# Reshaping a minibinder against an ArsR family transcriptional regulator

The target, an ArsR family transcriptional regulator: MVKIKIEDVLPSGERISITLEGREVNKRRIMQILDLLKIMGSPPSFKEEKLGETIWRIIVENYGDGSWFTSRELLLSLERELGINVKLNTVATYLLRFYRRGLLERDKVSGYGIKYRLKAFSTTLT

The starting minibinder, 84 residues long: QLLRVEFKSSKLTKEEYKEKFERLKERLKKGNEKEKARIFLEFVAAALGILAPNLLSSVPLEKVSNKKVNYYGILDRIEDYVFN

A model of the two together, with the target as the first chain:
Amino acid sequence: MVKIKIEDVLPSGERISITLEGREVNKRRIMQILDLLKIMGSPPSFKEEKLGETIWRIIVENYGDGSWFTSRELLLSLERELGINVKLNTVATYLLRFYRRGLLERDKVSGYGIKYRLKAFSTTLT
Amino acid sequence: QLLRVEFKSSKLTKEEYKEKFERLKERLKKGNEKEKARIFLEFVAAALGILAPNLLSSVPLEKVSNKKVNYYGILDRIEDYVFN
């Protein structure tokens, strides 16, 4: 019977530990735990490509029924669901890109801003 | 505050683990910050169940800051590591 405990401090300042217990605690298992800790210690940046995929998923999940939405409404959903701060103009830039790709419809009403919705029968990006 | 998740290796198939991961990701989208941290620990415990079958695991987390964490991005990377 072997018990192993590996502790680390994540870049966010949180303390995490992983405890494994059993007869098959060996070098390979320890290396796997260390690999997991490296992954957790290096959270991905919200790079443009990954952020774009995330924004698209939230659009489909929250507005997949064809409801109209604004950049501000989408920003609030992103902040609530992801717990991150994304600038409004960043969200607006992604919405414009999706519109130019033919994935969204846009309605620009003078003085009221821009609203977007999914095009009927649009498919997910591949 | 200390959060703790315990996990025993189970008889789940690889497909059942993948479904569990997808459900955890969906729950992550709707949780408050405490629930997100718990879901993250559940995900890590499930990953350990795949990597180290036949072992008992425990994953405590002590929150010492209010910093927001990109849990969703971390889950994707863990899933990639576990399955390939």
């Amino acid at each position: 019977m072997v018990k192993i405990k590996i502790e680390d401090v994540l870049p966010s300042g949180e303390r995490i530990s992983i405890t494994l217990e059993g007869r098959e605690v060996n070098k390979r298992r320890i290396m796997q735990i260390l690999d997991l800790l490296k992954i957790m210690g290096s959270p991905p940046s919200f790079k443009e490509e990954k952020l774009g995929e995330t924004i698209w998923r939230i659009i489909v999940e929250n507005y997949g029924d064809g409801s109209w939405f604004t950049s501000r409404e989408l920003l609030l959903s992103l902040e609530r669901e992801l717990g991150i701060n994304v600038k409004l103009n960043t969200v607006a830039t992604y919405l414009l890109r999706f519109y130019r790709r033919g994935l969204l419809e846009r309605d620009k009403v003078s003085g009221y801003g821009i609203k977007y919705r999914l095009k009927a029968f649009s498919t997910t990006l591949t | 505050q200390l959060l703790r998740v315990e996990f025993k290796s189970s008889k789940l198939t690889k497909e059942e683990y993948k479904e569990k991961f997808e459900r955890l990701k969906e729950r992550l989208k709707k949780g408050n910050e405490k629930e997100k941290a718990r879901i993250f620990l559940e995900f890590v415990a499930a990953a350990l169940g795949i990597l180290a079958p036949n072992l008992l695991s425990s994953v405590p987390l002590e929150k010492v800051s209010n910093k927001k964490v990109n849990y969703y991005g971390i889950l994707d990377r863990i899933e990639d590591y576990v399955f390939n």

The site combined an exposed target strand, R15 to E21, with a helical face bearing L36, I39 and M40 and the loop beyond it. The binder's second strand paired with the target strand, while its second and third helices covered the helical face. All structures and binding effects were computed rather than measured. Each variant was made from the incumbent, the best design so far, and only a predicted improvement was carried forward.

## The loop and the helical face

The first variant, K67T, was predicted to bind more weakly than the starting design. Binder K67 had rested against target S12, loop against loop. Threonine may lack the reach, but the variant could not be placed reliably.

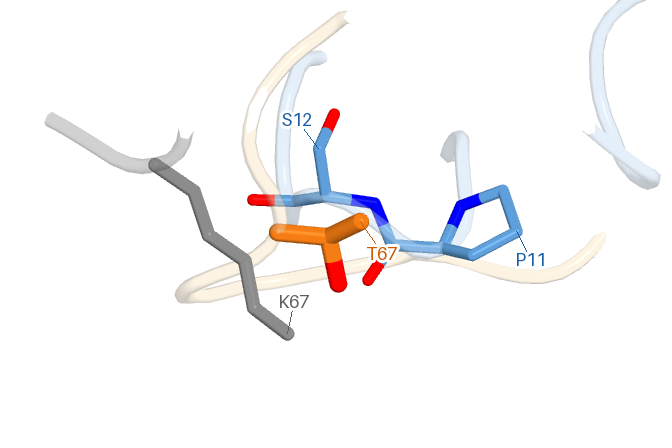
K67T laid onto the earlier pose near target P11 and S12, with the old side chain gray, the new one orange and target residues blue. Here and below, any dashes link polar atoms that lie close in one sampled model; only those that persist from model to model count as bonds in the text.

With L48M/R77Y, binding was expected to decrease. Binder L48 had packed against target I18 and L36, while binder R77 met target I39 and P44 and hydrogen-bonded to the S42 backbone. No dependable complex emerged, and neither replacement could be blamed alone.

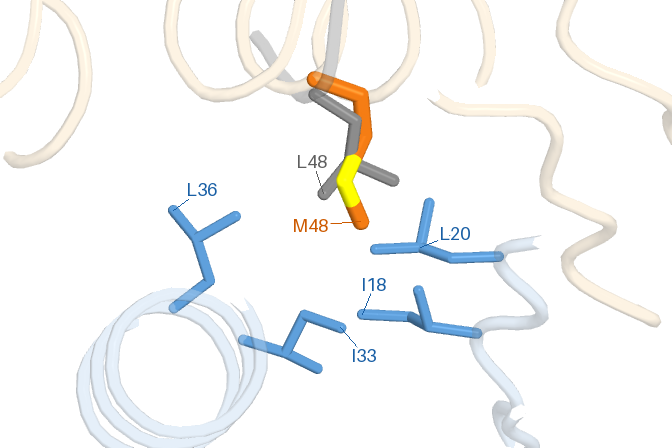
L48M laid onto the earlier pose among target I18, L20, I33 and L36.

Next came F40W, which diminished predicted binding. Binder F40, on the second helix, had lain against target M40. The larger indole may have crowded that spot, although its position was uncertain.

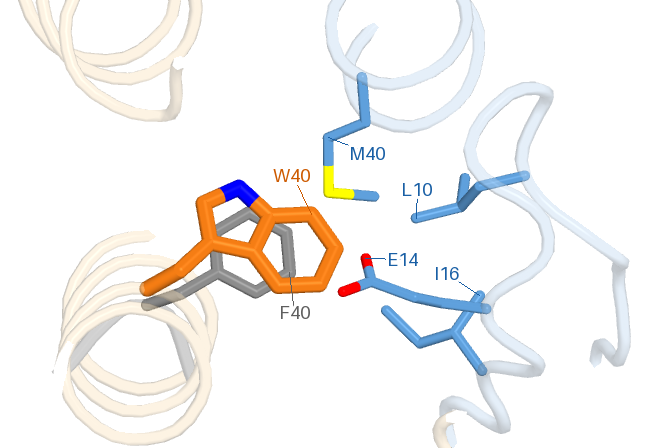
F40W with target L10, E14, I16 and M40.

The K36F variant, modelled with the target, seemed a weaker binder. Binder K36 had only grazed target E81 and L82. An aromatic ring probably suits that partly acidic rim less than lysine does, but the docking was too doubtful to confirm it.

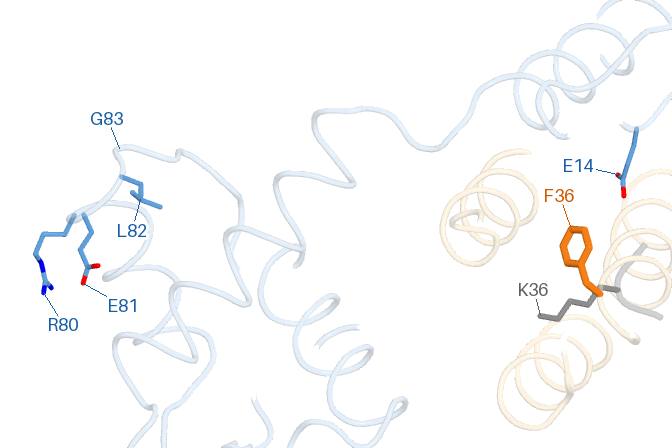
K36F near target E14, E81 and L82.

## The paired strand and its surroundings

Given E62I, the binder was expected to fall short of the incumbent. Binder E62 had paired backbones with target R15 and packed against it. Isoleucine generally suits strands, so losing a negative charge beside arginine is a plausible cause, though the new arrangement was unresolved.

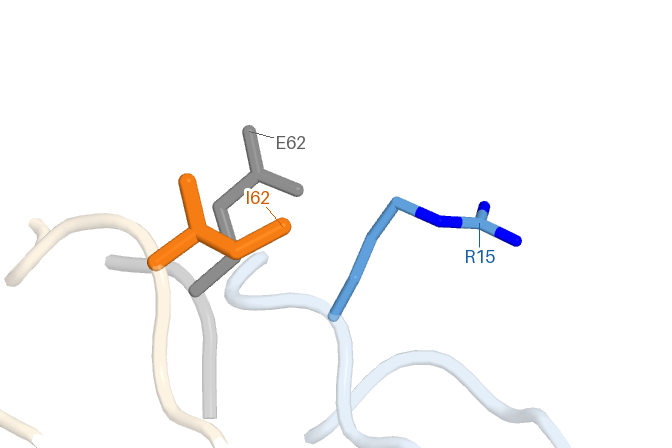
E62I beside target R15.

With Y71K in place, computed binding was weaker. Binder Y71, on the third helix, had just brushed target E14. Lysine offered a complementary charge yet gave no trustworthy pose, and so slight a contact does not explain the loss.

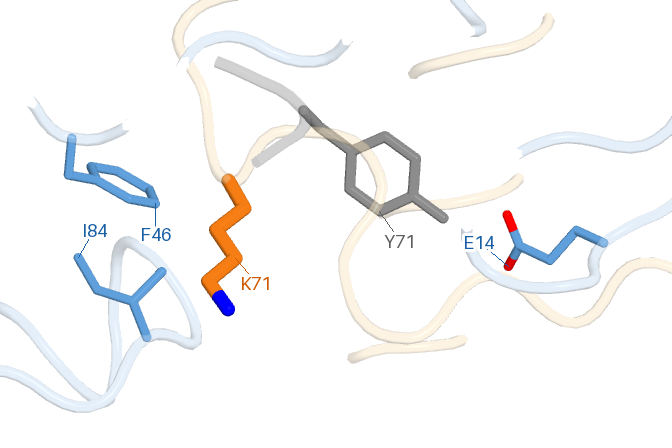
Y71K laid onto the earlier pose near target E14, F46 and I84.

P53W/E62Q was predicted to bind more weakly than the incumbent. Binder P53 had made glancing contact with target R29, and the variant's placement was unclear. The charge beside target R15 was again removed, but exchanging a rigid loop proline for tryptophan could equally have mattered.

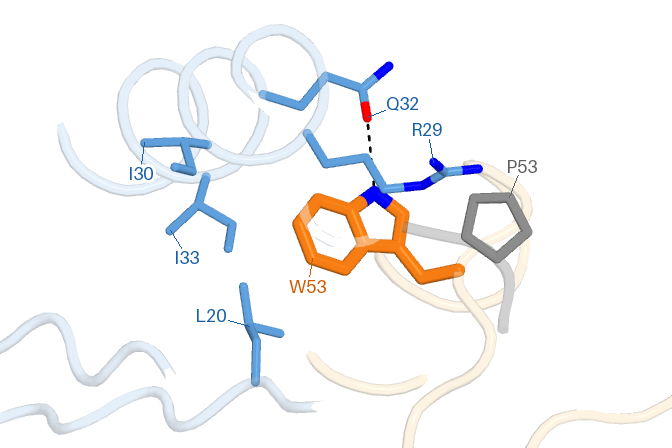
P53W with target L20, R29, Q32 and I33.

Once L61K was introduced, binding was expected to drop. Binder L61 had packed against target E14 and I16. No convincing complex was obtained; presumably a charged amine sat poorly by the nonpolar target I16, despite the neighbouring acid.

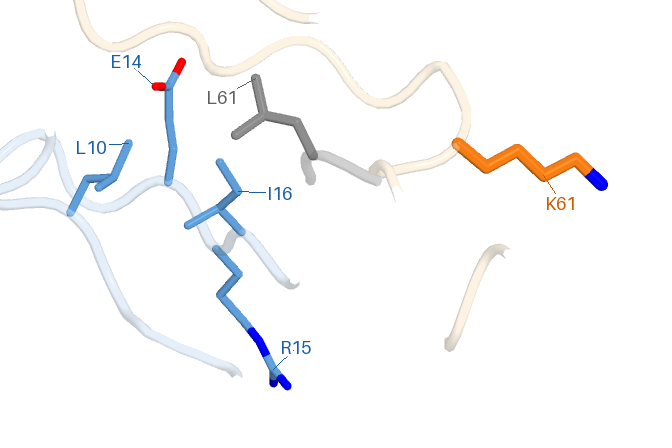
L61K laid onto the earlier pose by target L10, E14, R15 and I16.

The P60E replacement enhanced predicted binding and gave a new incumbent. Binder E60 kept proline's backbone hydrogen bond to target S17 but lost the packing there. The pose shifted: binder L55 took over from L56 in pairing with target E21, and binder F40 moved from target M40 to L10. Relieving proline's constraint may have let the strand settle better.

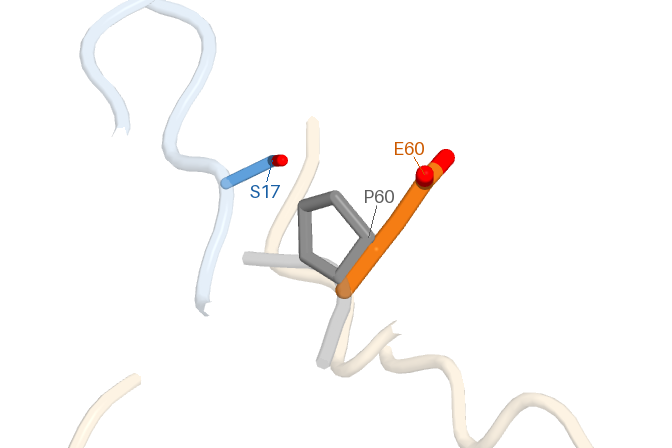
P60E beside target S17.

## The helices and the target's loop

Modelled in the complex, K29R/R77K seemed to bind about as well as the incumbent and was not kept. Neither residue at binder position 29 touched the target steadily. Binder R77 had hydrogen-bonded to the backbones of target I39 and S42; lysine reached that of target P43 instead and still packed against I39, apparently a fair exchange.

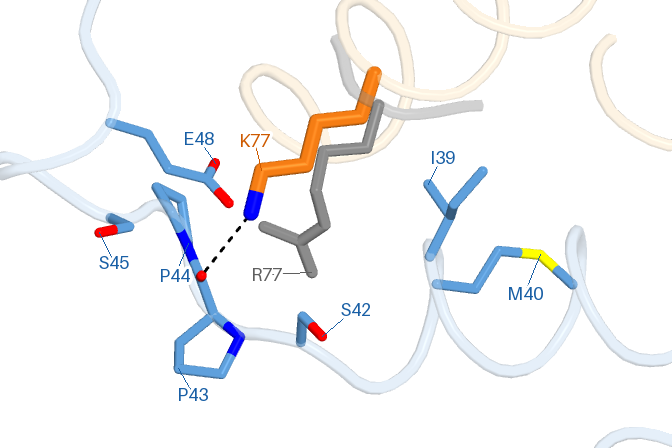
R77K with target I39, S42, P43 and P44.

Given E33K, the variant was expected to fall far short of the incumbent. Binder E33, on the second helix, had no persistent target contact, yet reversing its charge left no credible docking. The contacts do not explain this.

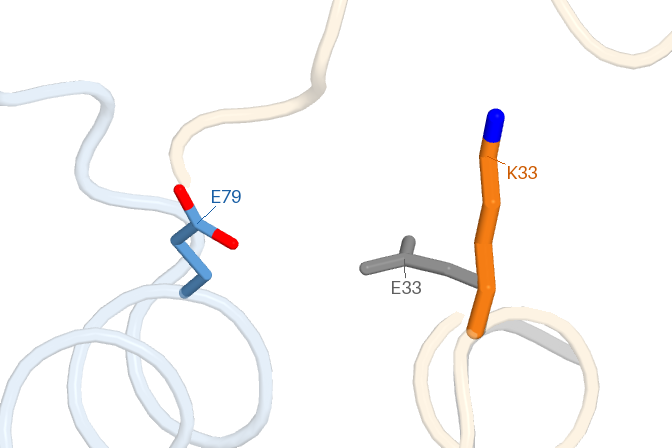
E33K laid onto the earlier pose near target E79.

With I74Y in place, computed binding was stronger, and this became the incumbent. Binder I74 had packed against target M40; tyrosine kept that and reached target P44. The pose shifted, returning binder F40 to target M40. Aromatic rings pack well against proline, so bridging the target's helix and loop plausibly supplied the gain.

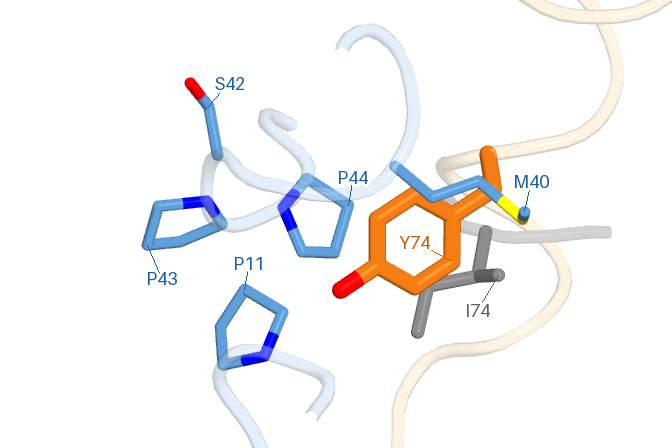
I74Y with target P11, M40, P43 and P44.

K29M/R77E was predicted to bind about as strongly as the incumbent, which stayed. Binder E77 retained packing against target I39 but lost arginine's hydrogen bonds to the target backbone, as carboxylates cannot donate them. Binder M29 gained contact with target R57 and I58, so the replacements may have offset each other.

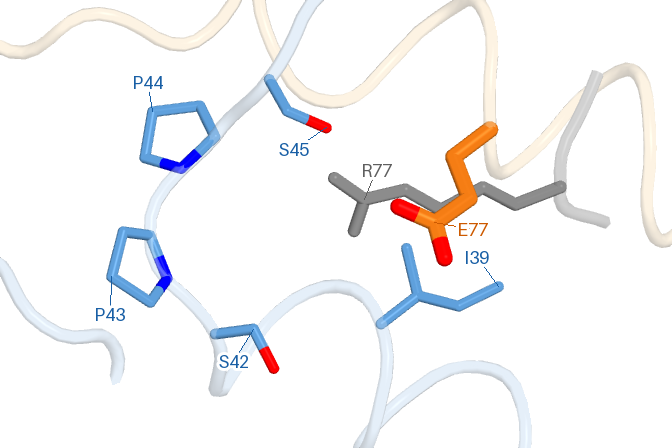
R77E with target I39, S42, P43 and P44.

With L51S/G73L, binding was expected to decrease sharply. Binder L51 had packed against target Q32 and made a backbone hydrogen bond to target R29, while binder G73 skimmed target P44. Lost nonpolar bulk, crowding at the glycine, or both could be responsible; the structure was too uncertain to say.

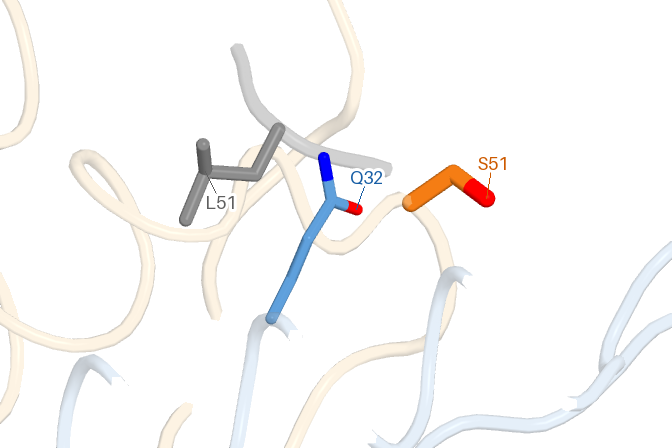
L51S laid onto the earlier pose beside target Q32.

## The strand and the adjoining nonpolar patch

The E60K/K63P pair diminished predicted binding. Binder K60 preserved the backbone bond to target S17 but brought a like charge near target K5. Binder P63 lost lysine's salt bridge to target E14. Either change could have hurt by spoiling the charge pairing along the strand.

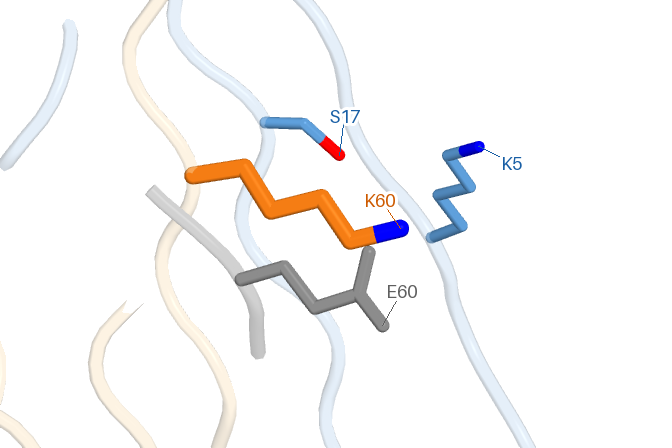
E60K with target K5 and S17.

The F40T/I78V variant, as modelled, seemed a much weaker binder and had no well-defined pose. Binder F40 and I78 had both covered target M40, with the latter also meeting target L36. Shrinking both probably left this patch underpacked, though their shares could not be separated.

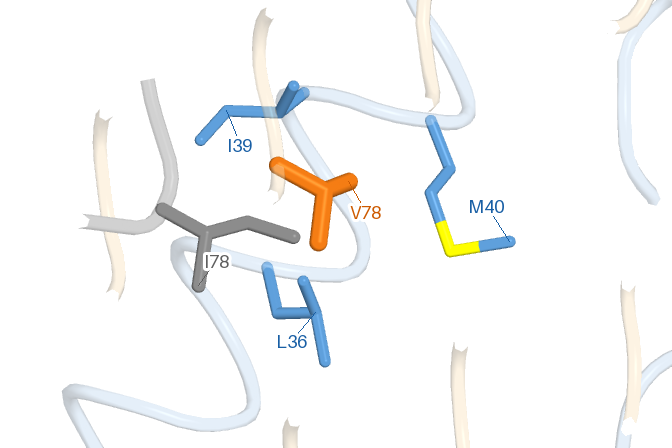
I78V with target L36, I39 and M40.

Given L48A/S57I, the variant was expected to surpass the incumbent, and both replacements were kept. Binder A48 only brushed target I18 and L36, where leucine had packed, and binder I57, like serine, lightly touched the target strand. Meanwhile binder V44 gained packing against target I18 and M40, and binder L51 against target I33. Alanine may have let its neighbours approach, or isoleucine may have steadied the strand; neither was tested alone.

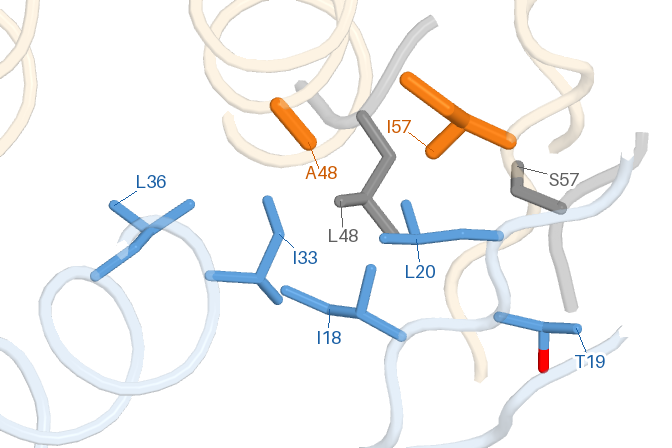
L48A/S57I with target I18, T19, L20, I33 and L36.

## The whole interface

The best design carried L48A/S57I/P60E/I74Y and was predicted to bind far better than the start: QLLRVEFKSSKLTKEEYKEKFERLKERLKKGNEKEKARIFLEFVAAAAGILAPNLLISVELEKVSNKKVNYYGYLDRIEDYVFN

Its interface was modelled with confidence and included a salt bridge from binder E60 to target K5.

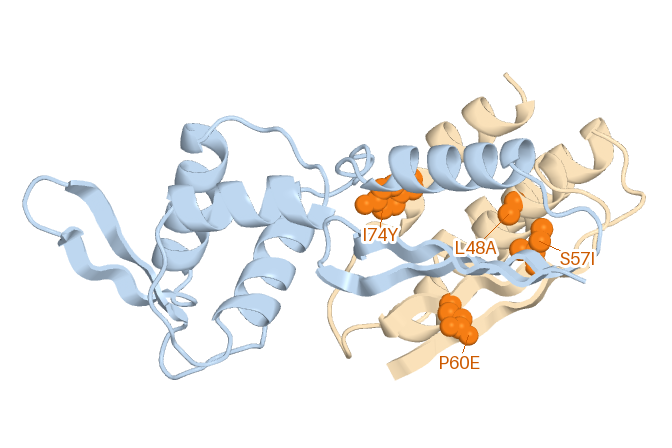
The final complex, with the target pale blue, the binder pale orange and side chains differing from the start as orange spheres.

The predictions favored a binder strand paired with target R15 to E21 and carrying complementary side chains: glutamate at binder positions 60 and 62 beside target K5 and R15, leucine at 61 against target I16, and lysine at 63 facing target E14. Over target L36, M40 and P44 they favored nonpolar and aromatic cover from binder F40, V44, L51, Y74 and I78, with a small residue at 48 when accompanied by isoleucine at 57. Binder R77 bonded to the target backbone, although lysine and glutamate were tolerated there in paired replacements.

They disfavored lysine at binder positions 33, 61 and 71, as well as K36F, F40W, E62I and K67T. As pairs, E60K/K63P, L48M/R77Y and P53W/E62Q were also disfavored, and still more so F40T/I78V and L51S/G73L, both of which trimmed nonpolar side chains facing the target helix.